Side-chain swaps in a minibinder against a Malassezia COX assembly protein

The target, a COX assembly mitochondrial protein from Malassezia, or possibly one domain of it: MSSENKSRVMSNREYDRFLKDKKLEAFKRCDPLVQEFVHCSQNRLLSVAWACRQQNRNMFNCLREYMSDEAMAKAEKEYLDKNRPSS

The starting 67-residue minibinder: QNFYDKVKKLIEKVFDLLMGGNFPENFPKVLEKVAEFAEENAESEEEKEAIIQIGKAVIFQYIAEQQ

Folding the sequences together gives this model.
């Protein structure tokens, strides 16, 4: 077995923690946009979907940027490289 | 717990369900969870309706972005 075998697959528990951390990071980075959407949604004079469509789109695009398949694949690779077993 | 905290938790739950599930097969389940969250966390009927509308808006945006 090459040294790659030990660091190629996360356990279910390790992966769940990695995902949780990345979701928290995404919401932290996108918090201003989440806040804008929530503030807009408190106006119930119009449909939230229509009235807040721009704020919703802005929030969603920000969150997706950090959670896309590409971003997650890159983040996973970087995580595994940092946590590669020594020796 | 203020309204912002409730909505932020809703958005986290909805996003997690949408990203972690088999869309579009999971759509009825995600809607059910929005309604359940609203029932469990709302302090008035007005707040319940607001939470449901926000959850629907997030789900609708996800659908639009899937094209």
């Amino acid at each position: 077995m090459s040294s790659e075998n030990k660091s190629r697959v996360m356990s279910n528990r390790e992966y769940d923690r990695f995902l949780k951390d990345k979701k928290l990071e995404a919401f932290k980075r996108c918090d201003p946009l989440v806040q804008e959407f929530v503030h807009c949604s408190q106006n119930r004079l119009l449909s939230v979907a229509w009235a807040c469509r721009q704020q919703n789109r802005n929030m969603f695009n920000c969150l997706r940027e950090y959670m896309s398949d590409e971003a997650m694949a890159k983040a996973e690779k970087e995580y595994l490289d940092k946590n590669r077993p020594s020796s | 717990q203020n309204f912002y905290d409730k909505v932020k938790k809703l958005i986290e739950k909805v996003f997690d369900l949408l990203m972690g599930g088999n869309f579009p097969e999971n759509f009825p389940k995600v809607l059910e969870k929005v309604a359940e969250f609203a029932e469990e966390n709302a302090e008035s009927e007005e707040e319940k309706e607001a939470i449901i509308q926000i959850g629907k808006a997030v789900i609708f945006q996800y659908i639009a972005e899937q094209q």

The site was largely helical. Binder helices 1 and 3 covered the target's hydrophobic Phe27, Phe37, Val38, Met59 and Phe60, with charged residues nearby. All structures and binding effects here were computed, and none was measured. Each design was built on the best so far, the current lead, and only an improvement was carried forward.

1. Arginine in place of Glu46 and phenylalanine in place of Glu47 changed two binder residues without lasting target contacts. The predicted call was unchanged binding. Arg46 reached target Leu45, to no evident benefit, while Phe47 found no steady partner.

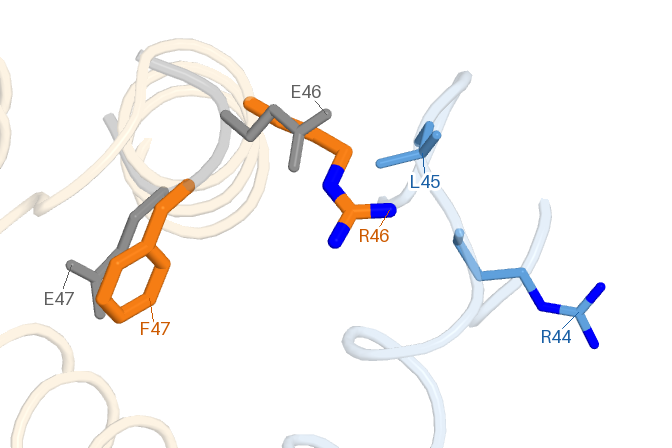
Arginine and phenylalanine (orange) in place of Glu46 and Glu47 (gray), with target Arg44 and Leu45 (blue). These views use one predicted model apiece and draw its polar contacts as dashes; some don't hold up in repeat predictions, and the text doesn't count them.

2. Methionine went in place of Phe15, which touched target Phe60, Leu63 and Met67, and isoleucine in place of Val58, which touched target Phe37. The model flagged an affinity gain, making this the current lead. Met15 kept the same partners and Ile58 added target Met59, so the pair probably fitted the hydrophobic surface more closely.

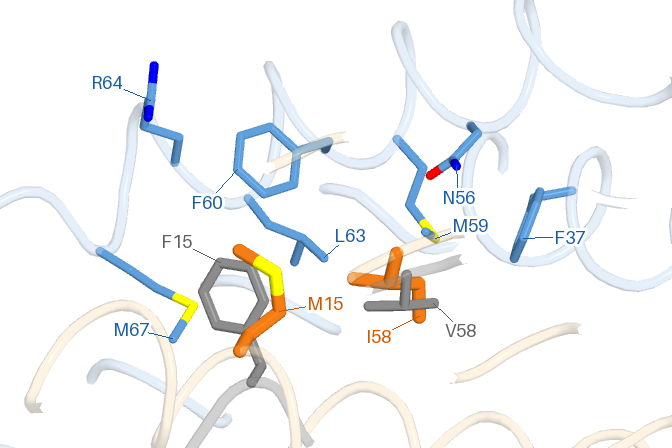
Swaps to Met15 and Ile58, with target Phe37, Met59, Phe60 and Leu63.

3. Glutamate went in place of Lys8, salt-bridged to target Asp31, and aspartate in place of Tyr62, which lay against target Phe60. The predicted verdict was severely impaired binding. No reliable complex emerged, perhaps because one new acid faced another acid and the second faced a nonpolar ring.

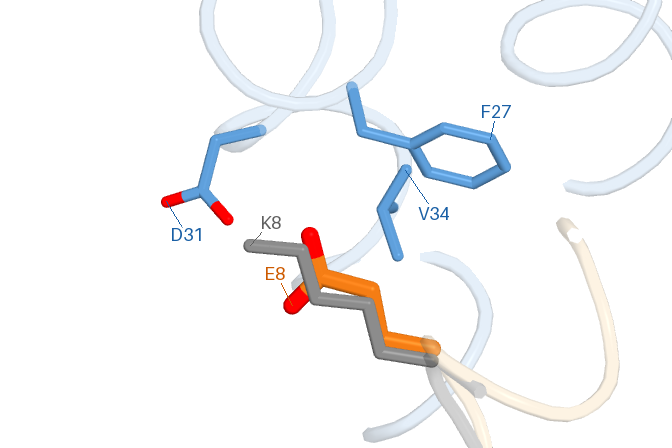
The swap to Glu8, laid onto the earlier pose, with target Phe27, Asp31 and Val34.

4. Phenylalanine went in place of Tyr4, which hydrogen-bonded to target Asp31 and touched Gln35 and Val38, and methionine in place of Ile11, which met target Phe27, Phe37 and Met59. The prediction was much weaker binding. The binder could not be placed with confidence; losing the hydroxyl or the branched shape may have mattered.

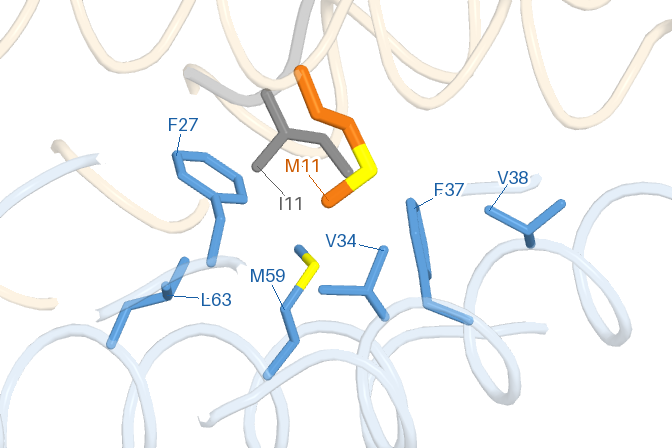
The swap to Met11, with target Phe27, Phe37 and Met59.

5. Methionine went in place of Phe3, beside target Gln42, and leucine in place of Ala57, which touched target Val48 and Ala49 and made a backbone hydrogen bond to Asn56. The model flagged an affinity loss. Leu57 kept those contacts, while Met3 only grazed Gln42, suggesting lost packing at one position or crowding at the other.

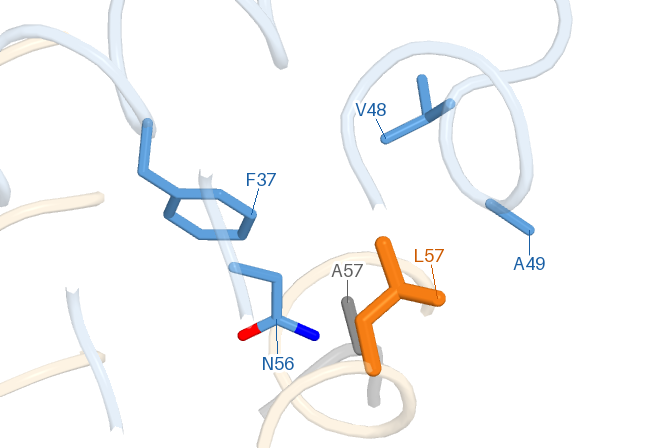
The swap to Leu57, with target Val48, Ala49 and Asn56.

6. Lysine went in place of Met15, amid target Phe60, Leu63 and Met67, and asparagine in place of Ala50, which brushed target Arg44. With both introduced, binding was expected to suffer greatly. The pose was uncertain, and burying a charge among hydrophobic residues was a plausible cause.

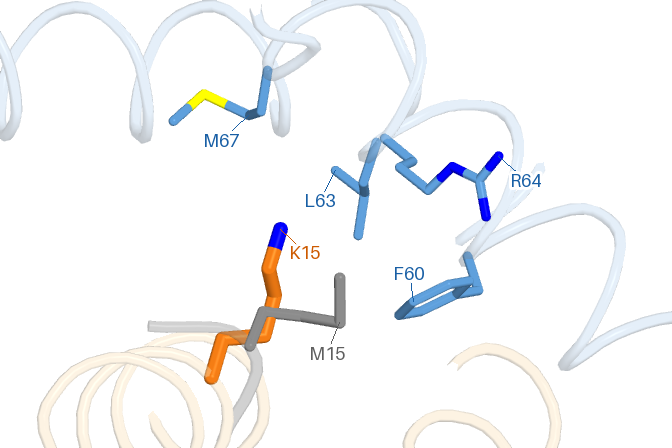
The swap to Lys15, with target Phe60, Leu63 and Met67.

7. Isoleucine went in place of both Asp16, salt-bridged to target Lys23, and Ala57, beside target Val48, Ala49 and Asn56. The computed call was sharply reduced binding. No dependable structure resulted, but the swaps removed a charge partner and put a branched side chain where room may have been scarce.

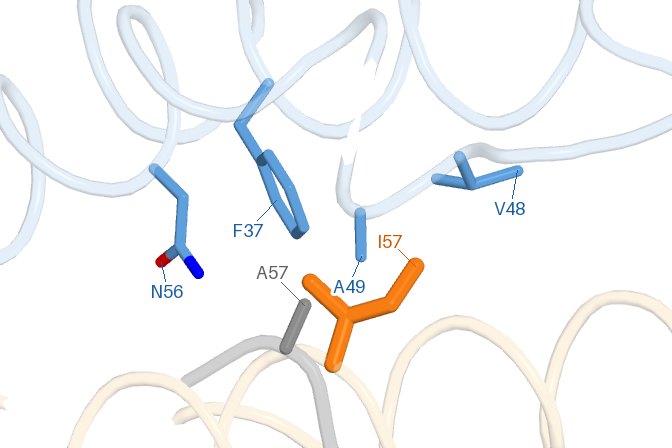
The swap to Ile57, with target Val48, Ala49 and Asn56.

8. Tyrosine went in place of Ile11, among target Phe27, Phe37 and Met59, and arginine in place of Tyr62, against target Phe60. The pair was flagged for a predicted affinity loss. Its placement was unresolved, possibly because both swaps brought polar groups to nonpolar surfaces.

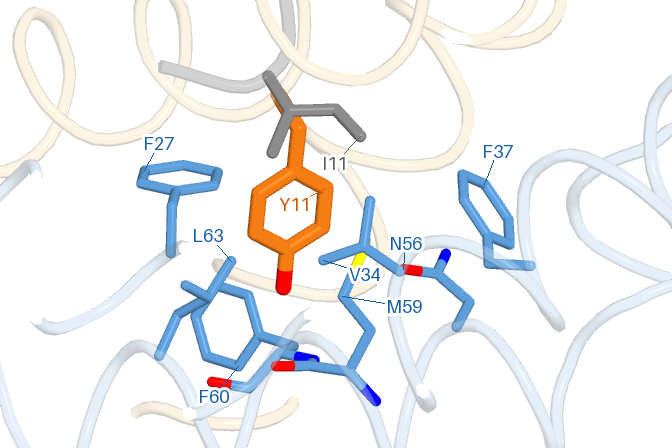
The swap to Tyr11, laid onto the earlier pose, with target Phe27, Phe37 and Met59.

9. Methionine went in place of Glu12, which touched target Phe27, and glutamate in place of Gln61, which touched target Asn56, Arg57 and Phe60. The predicted verdict for binding was little change. Met12 added target Leu24, and Glu61 traded target Asn56 for a salt bridge to Arg53. Gains and losses may have cancelled.

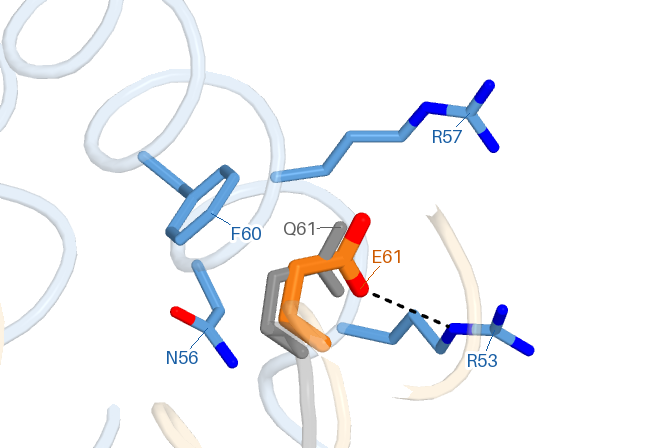
The swap to Glu61, with target Arg53, Asn56, Arg57 and Phe60.

10. Alanine went in place of Val7, against target Val38, and phenylalanine in place of Ala57, beside target Val48, Ala49 and Asn56. The prediction was reduced binding. No trustworthy pose was found. Crowding at binder position 57 was again plausible, although every enlargement had come with another swap.

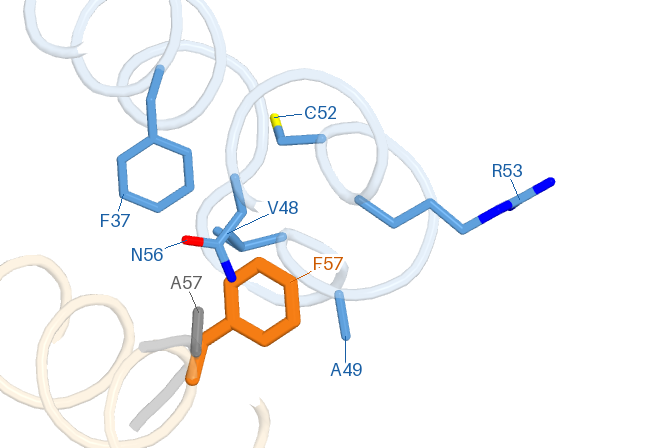
The swap to Phe57, with target Phe37, Val48, Ala49 and Asn56.

11. Aspartate went in place of Met19, which touched target Met67, and arginine in place of Gln53, which touched target Val48. The model indicated little effect on affinity. Binder Arg53 kept its partner, Asp19 merely skimmed target Arg64, and contacts elsewhere disappeared, including binder Lys8's salt bridge. The contacts did not explain this tolerance.

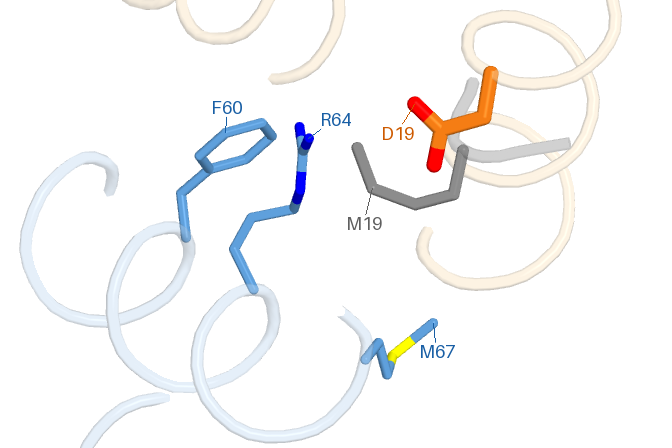
The swap to Asp19, with target Phe60, Arg64 and Met67.

12. Phenylalanine went in place of Gln53, against target Val48, and glutamine in place of Glu65, which then touched target Phe60 and was salt-bridged to Arg57. The predicted verdict was improved binding, and this became the current lead. Phe53 lay on target Leu45 and Leu46, while Gln65 kept Phe60 and hydrogen-bonded to target Asn61. These gains apparently outweighed losing the salt bridge and binder Ala57's contact with Val48.

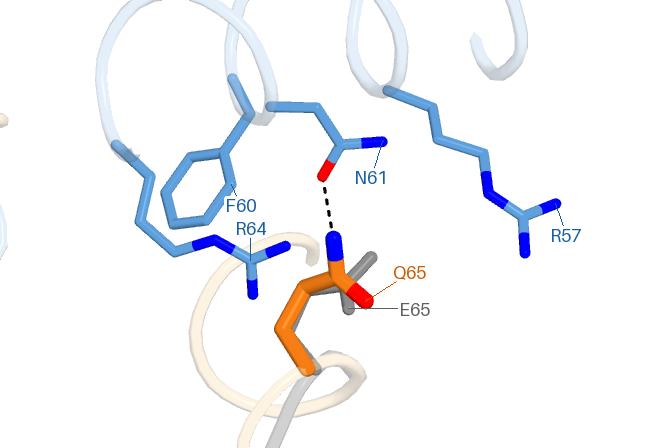
The swap to Gln65, with target Arg57, Phe60 and Asn61.

13. Tryptophan went in place of Ile11, among target Phe27, Phe37 and Met59, and phenylalanine in place of Glu12, also against Phe27. The computed call was far weaker binding. The complex could not be modelled reliably; adjacent large rings may have overfilled the space.

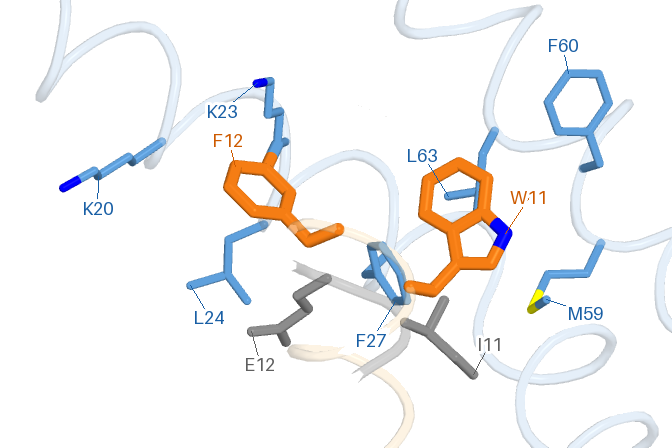
Swaps to Trp11 and Phe12, with target Leu24, Phe27 and Met59.

14. Threonine in place of Lys8 and tyrosine in place of Asp16 changed the residues salt-bridged to target Asp31 and Lys23, respectively. The model flagged lower affinity. Thr8 hardly reached target Phe27, and Tyr16 rested on target Lys23 and Met67, probably a poor exchange for the charge pairs.

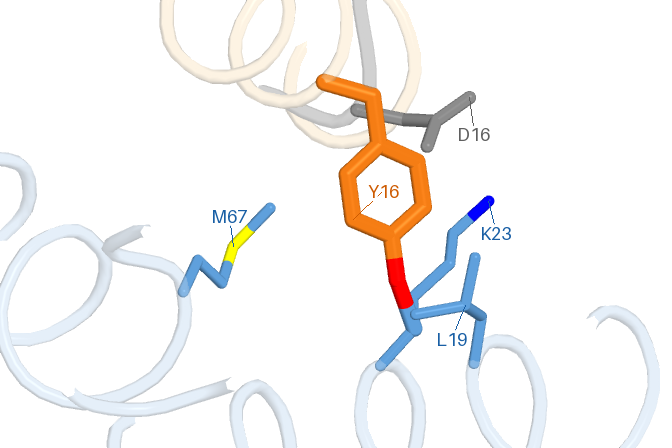
The swap to Tyr16, with target Leu19, Lys23 and Met67.

15. Valine went in place of Tyr4, which contacted target Asp31, Gln35 and Val38, and arginine in place of Glu46, which grazed target Leu45. With both introduced, binding was expected to improve, and this became the current lead. Val4 kept only Val38, giving up the hydrogen bond, and Arg46 brushed target Asn43 and Leu45. These sparse contacts left the gain unexplained.

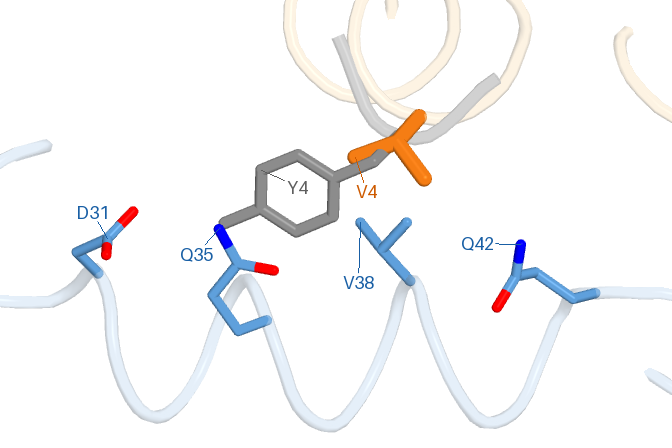
The swap to Val4, with target Asp31, Gln35 and Val38.

16. Alanine went in place of both Val7, against target Val38, and Met19, by now against target Phe60, Arg64 and Met67. The prediction was greatly reduced binding. Ala7 kept its partner, but Ala19 had no lasting contact. Thinner packing was a likely cause, though the tolerated aspartate in design 11 cautioned against blaming position 19 alone.

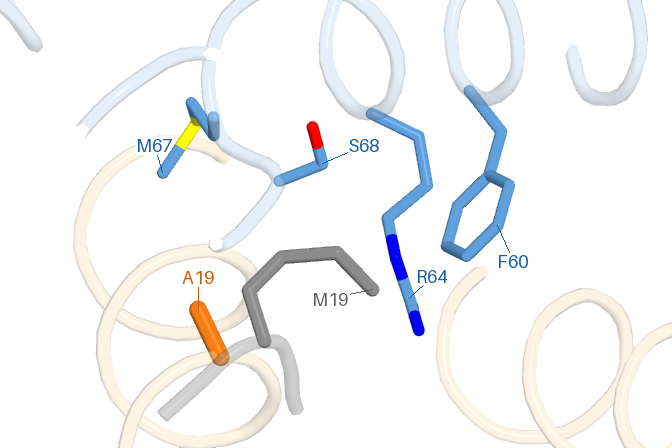
The swap to Ala19, with target Phe60, Arg64 and Met67.

17. Glutamate went in place of both Gln61, beside target Asn56, Arg57 and Phe60, and Ala64, which had no steady partner. The model flagged higher affinity, making this the current lead. Both glutamates formed salt bridges with target Arg57, and Glu64 also with target Arg53. Binder Ile58 gained target Phe60, and binder Gln65 hydrogen-bonded to target Arg64. Matching acids to this basic patch probably helped, although design 9 had carried Glu61 without a net gain.

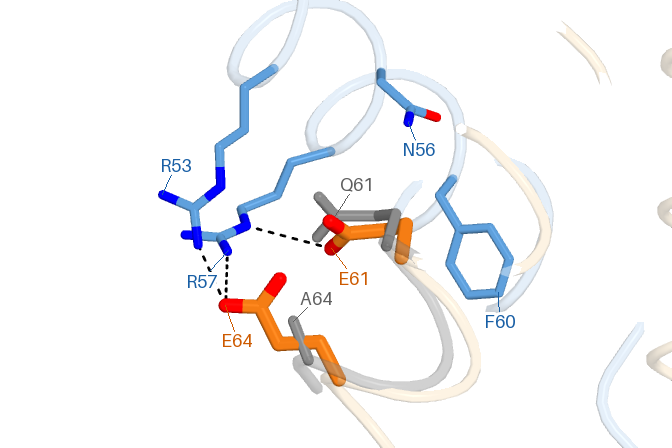
Swaps to Glu61 and Glu64, with target Arg53, Arg57 and Phe60.

18. Alanine went in place of Leu18, which skimmed target Phe60, and leucine in place of Ala50, which skimmed target Arg44 and Leu45. The predicted verdict was heavily impaired binding. Ala18 lost contact, Leu50 only brushed target Ser41 and Val48, and binder Ile58 lost Phe60. Such modest changes hardly explained the drop; the binder's own packing may have been disturbed.

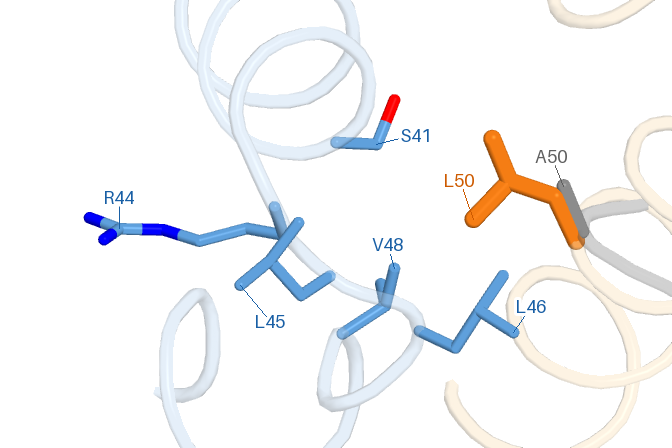
The swap to Leu50, with target Ser41, Arg44, Leu45 and Val48.

19. Valine went in place of Ile54, which touched target Phe37, Ser41 and Val48, and leucine in place of Gln66, which lacked a steady partner. The model indicated about the same affinity. Val54 kept only Phe37, Leu66 stayed unengaged, and binder Val4 gained target Gln42, suggesting that the lost contacts were dispensable or offset.

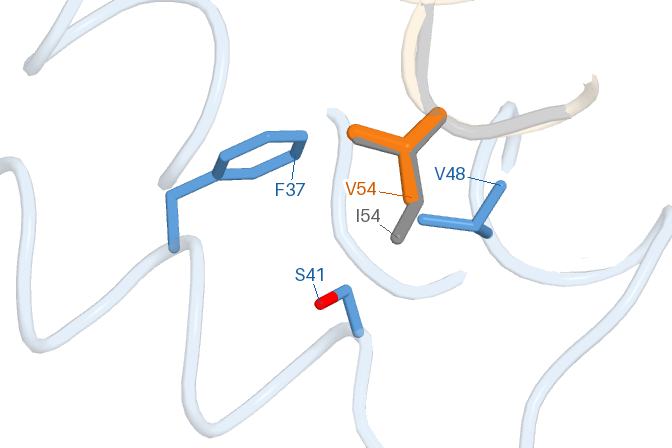
The swap to Val54, with target Phe37, Ser41 and Val48.

Design 17 was the best overall, with a confidently modelled interface and far better predicted binding than the start. It carried Val4, Met15, Arg46, Phe53, Ile58, Glu61, Glu64 and Gln65.

Its sequence: QNFVDKVKKLIEKVMDLLMGGNFPENFPKVLEKVAEFAEENAESEREKEAIIFIGKAIIFEYIEQQQ

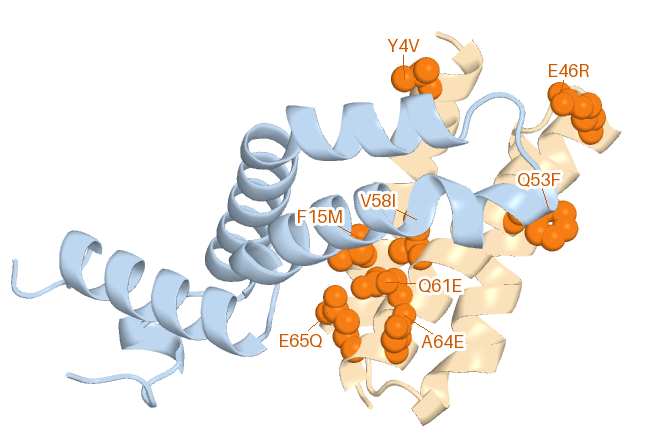
The final complex, with the target pale blue, the binder pale orange and the swapped side chains as orange spheres.

The predictions favored a core of medium-sized hydrophobic side chains, with binder Ile11, Met15, Ile58 and isoleucine or valine at 54 covering the target's Phe27, Phe37, Met59 and Phe60. Binder Met19 and Tyr62 added packing around Phe60, valines at 4 and 7 met target Val38, and phenylalanines at 3 and 53 met target Gln42 and the Leu45 and Leu46 pair, respectively. Around this core they favored complementary polar groups: Lys8 for target Asp31, Asp16 for target Lys23, glutamates at 61 and 64 for target Arg53 and Arg57, and Gln65 for target Asn61 and Arg64.

They disfavored designs that enlarged binder Ala57, replaced Ile11 or Ala50, put charge at 15 or 62, swapped out Lys8 or Asp16, or trimmed Val7 and Met19 together. Because every design changed two residues, each preference for a single position remained an inference.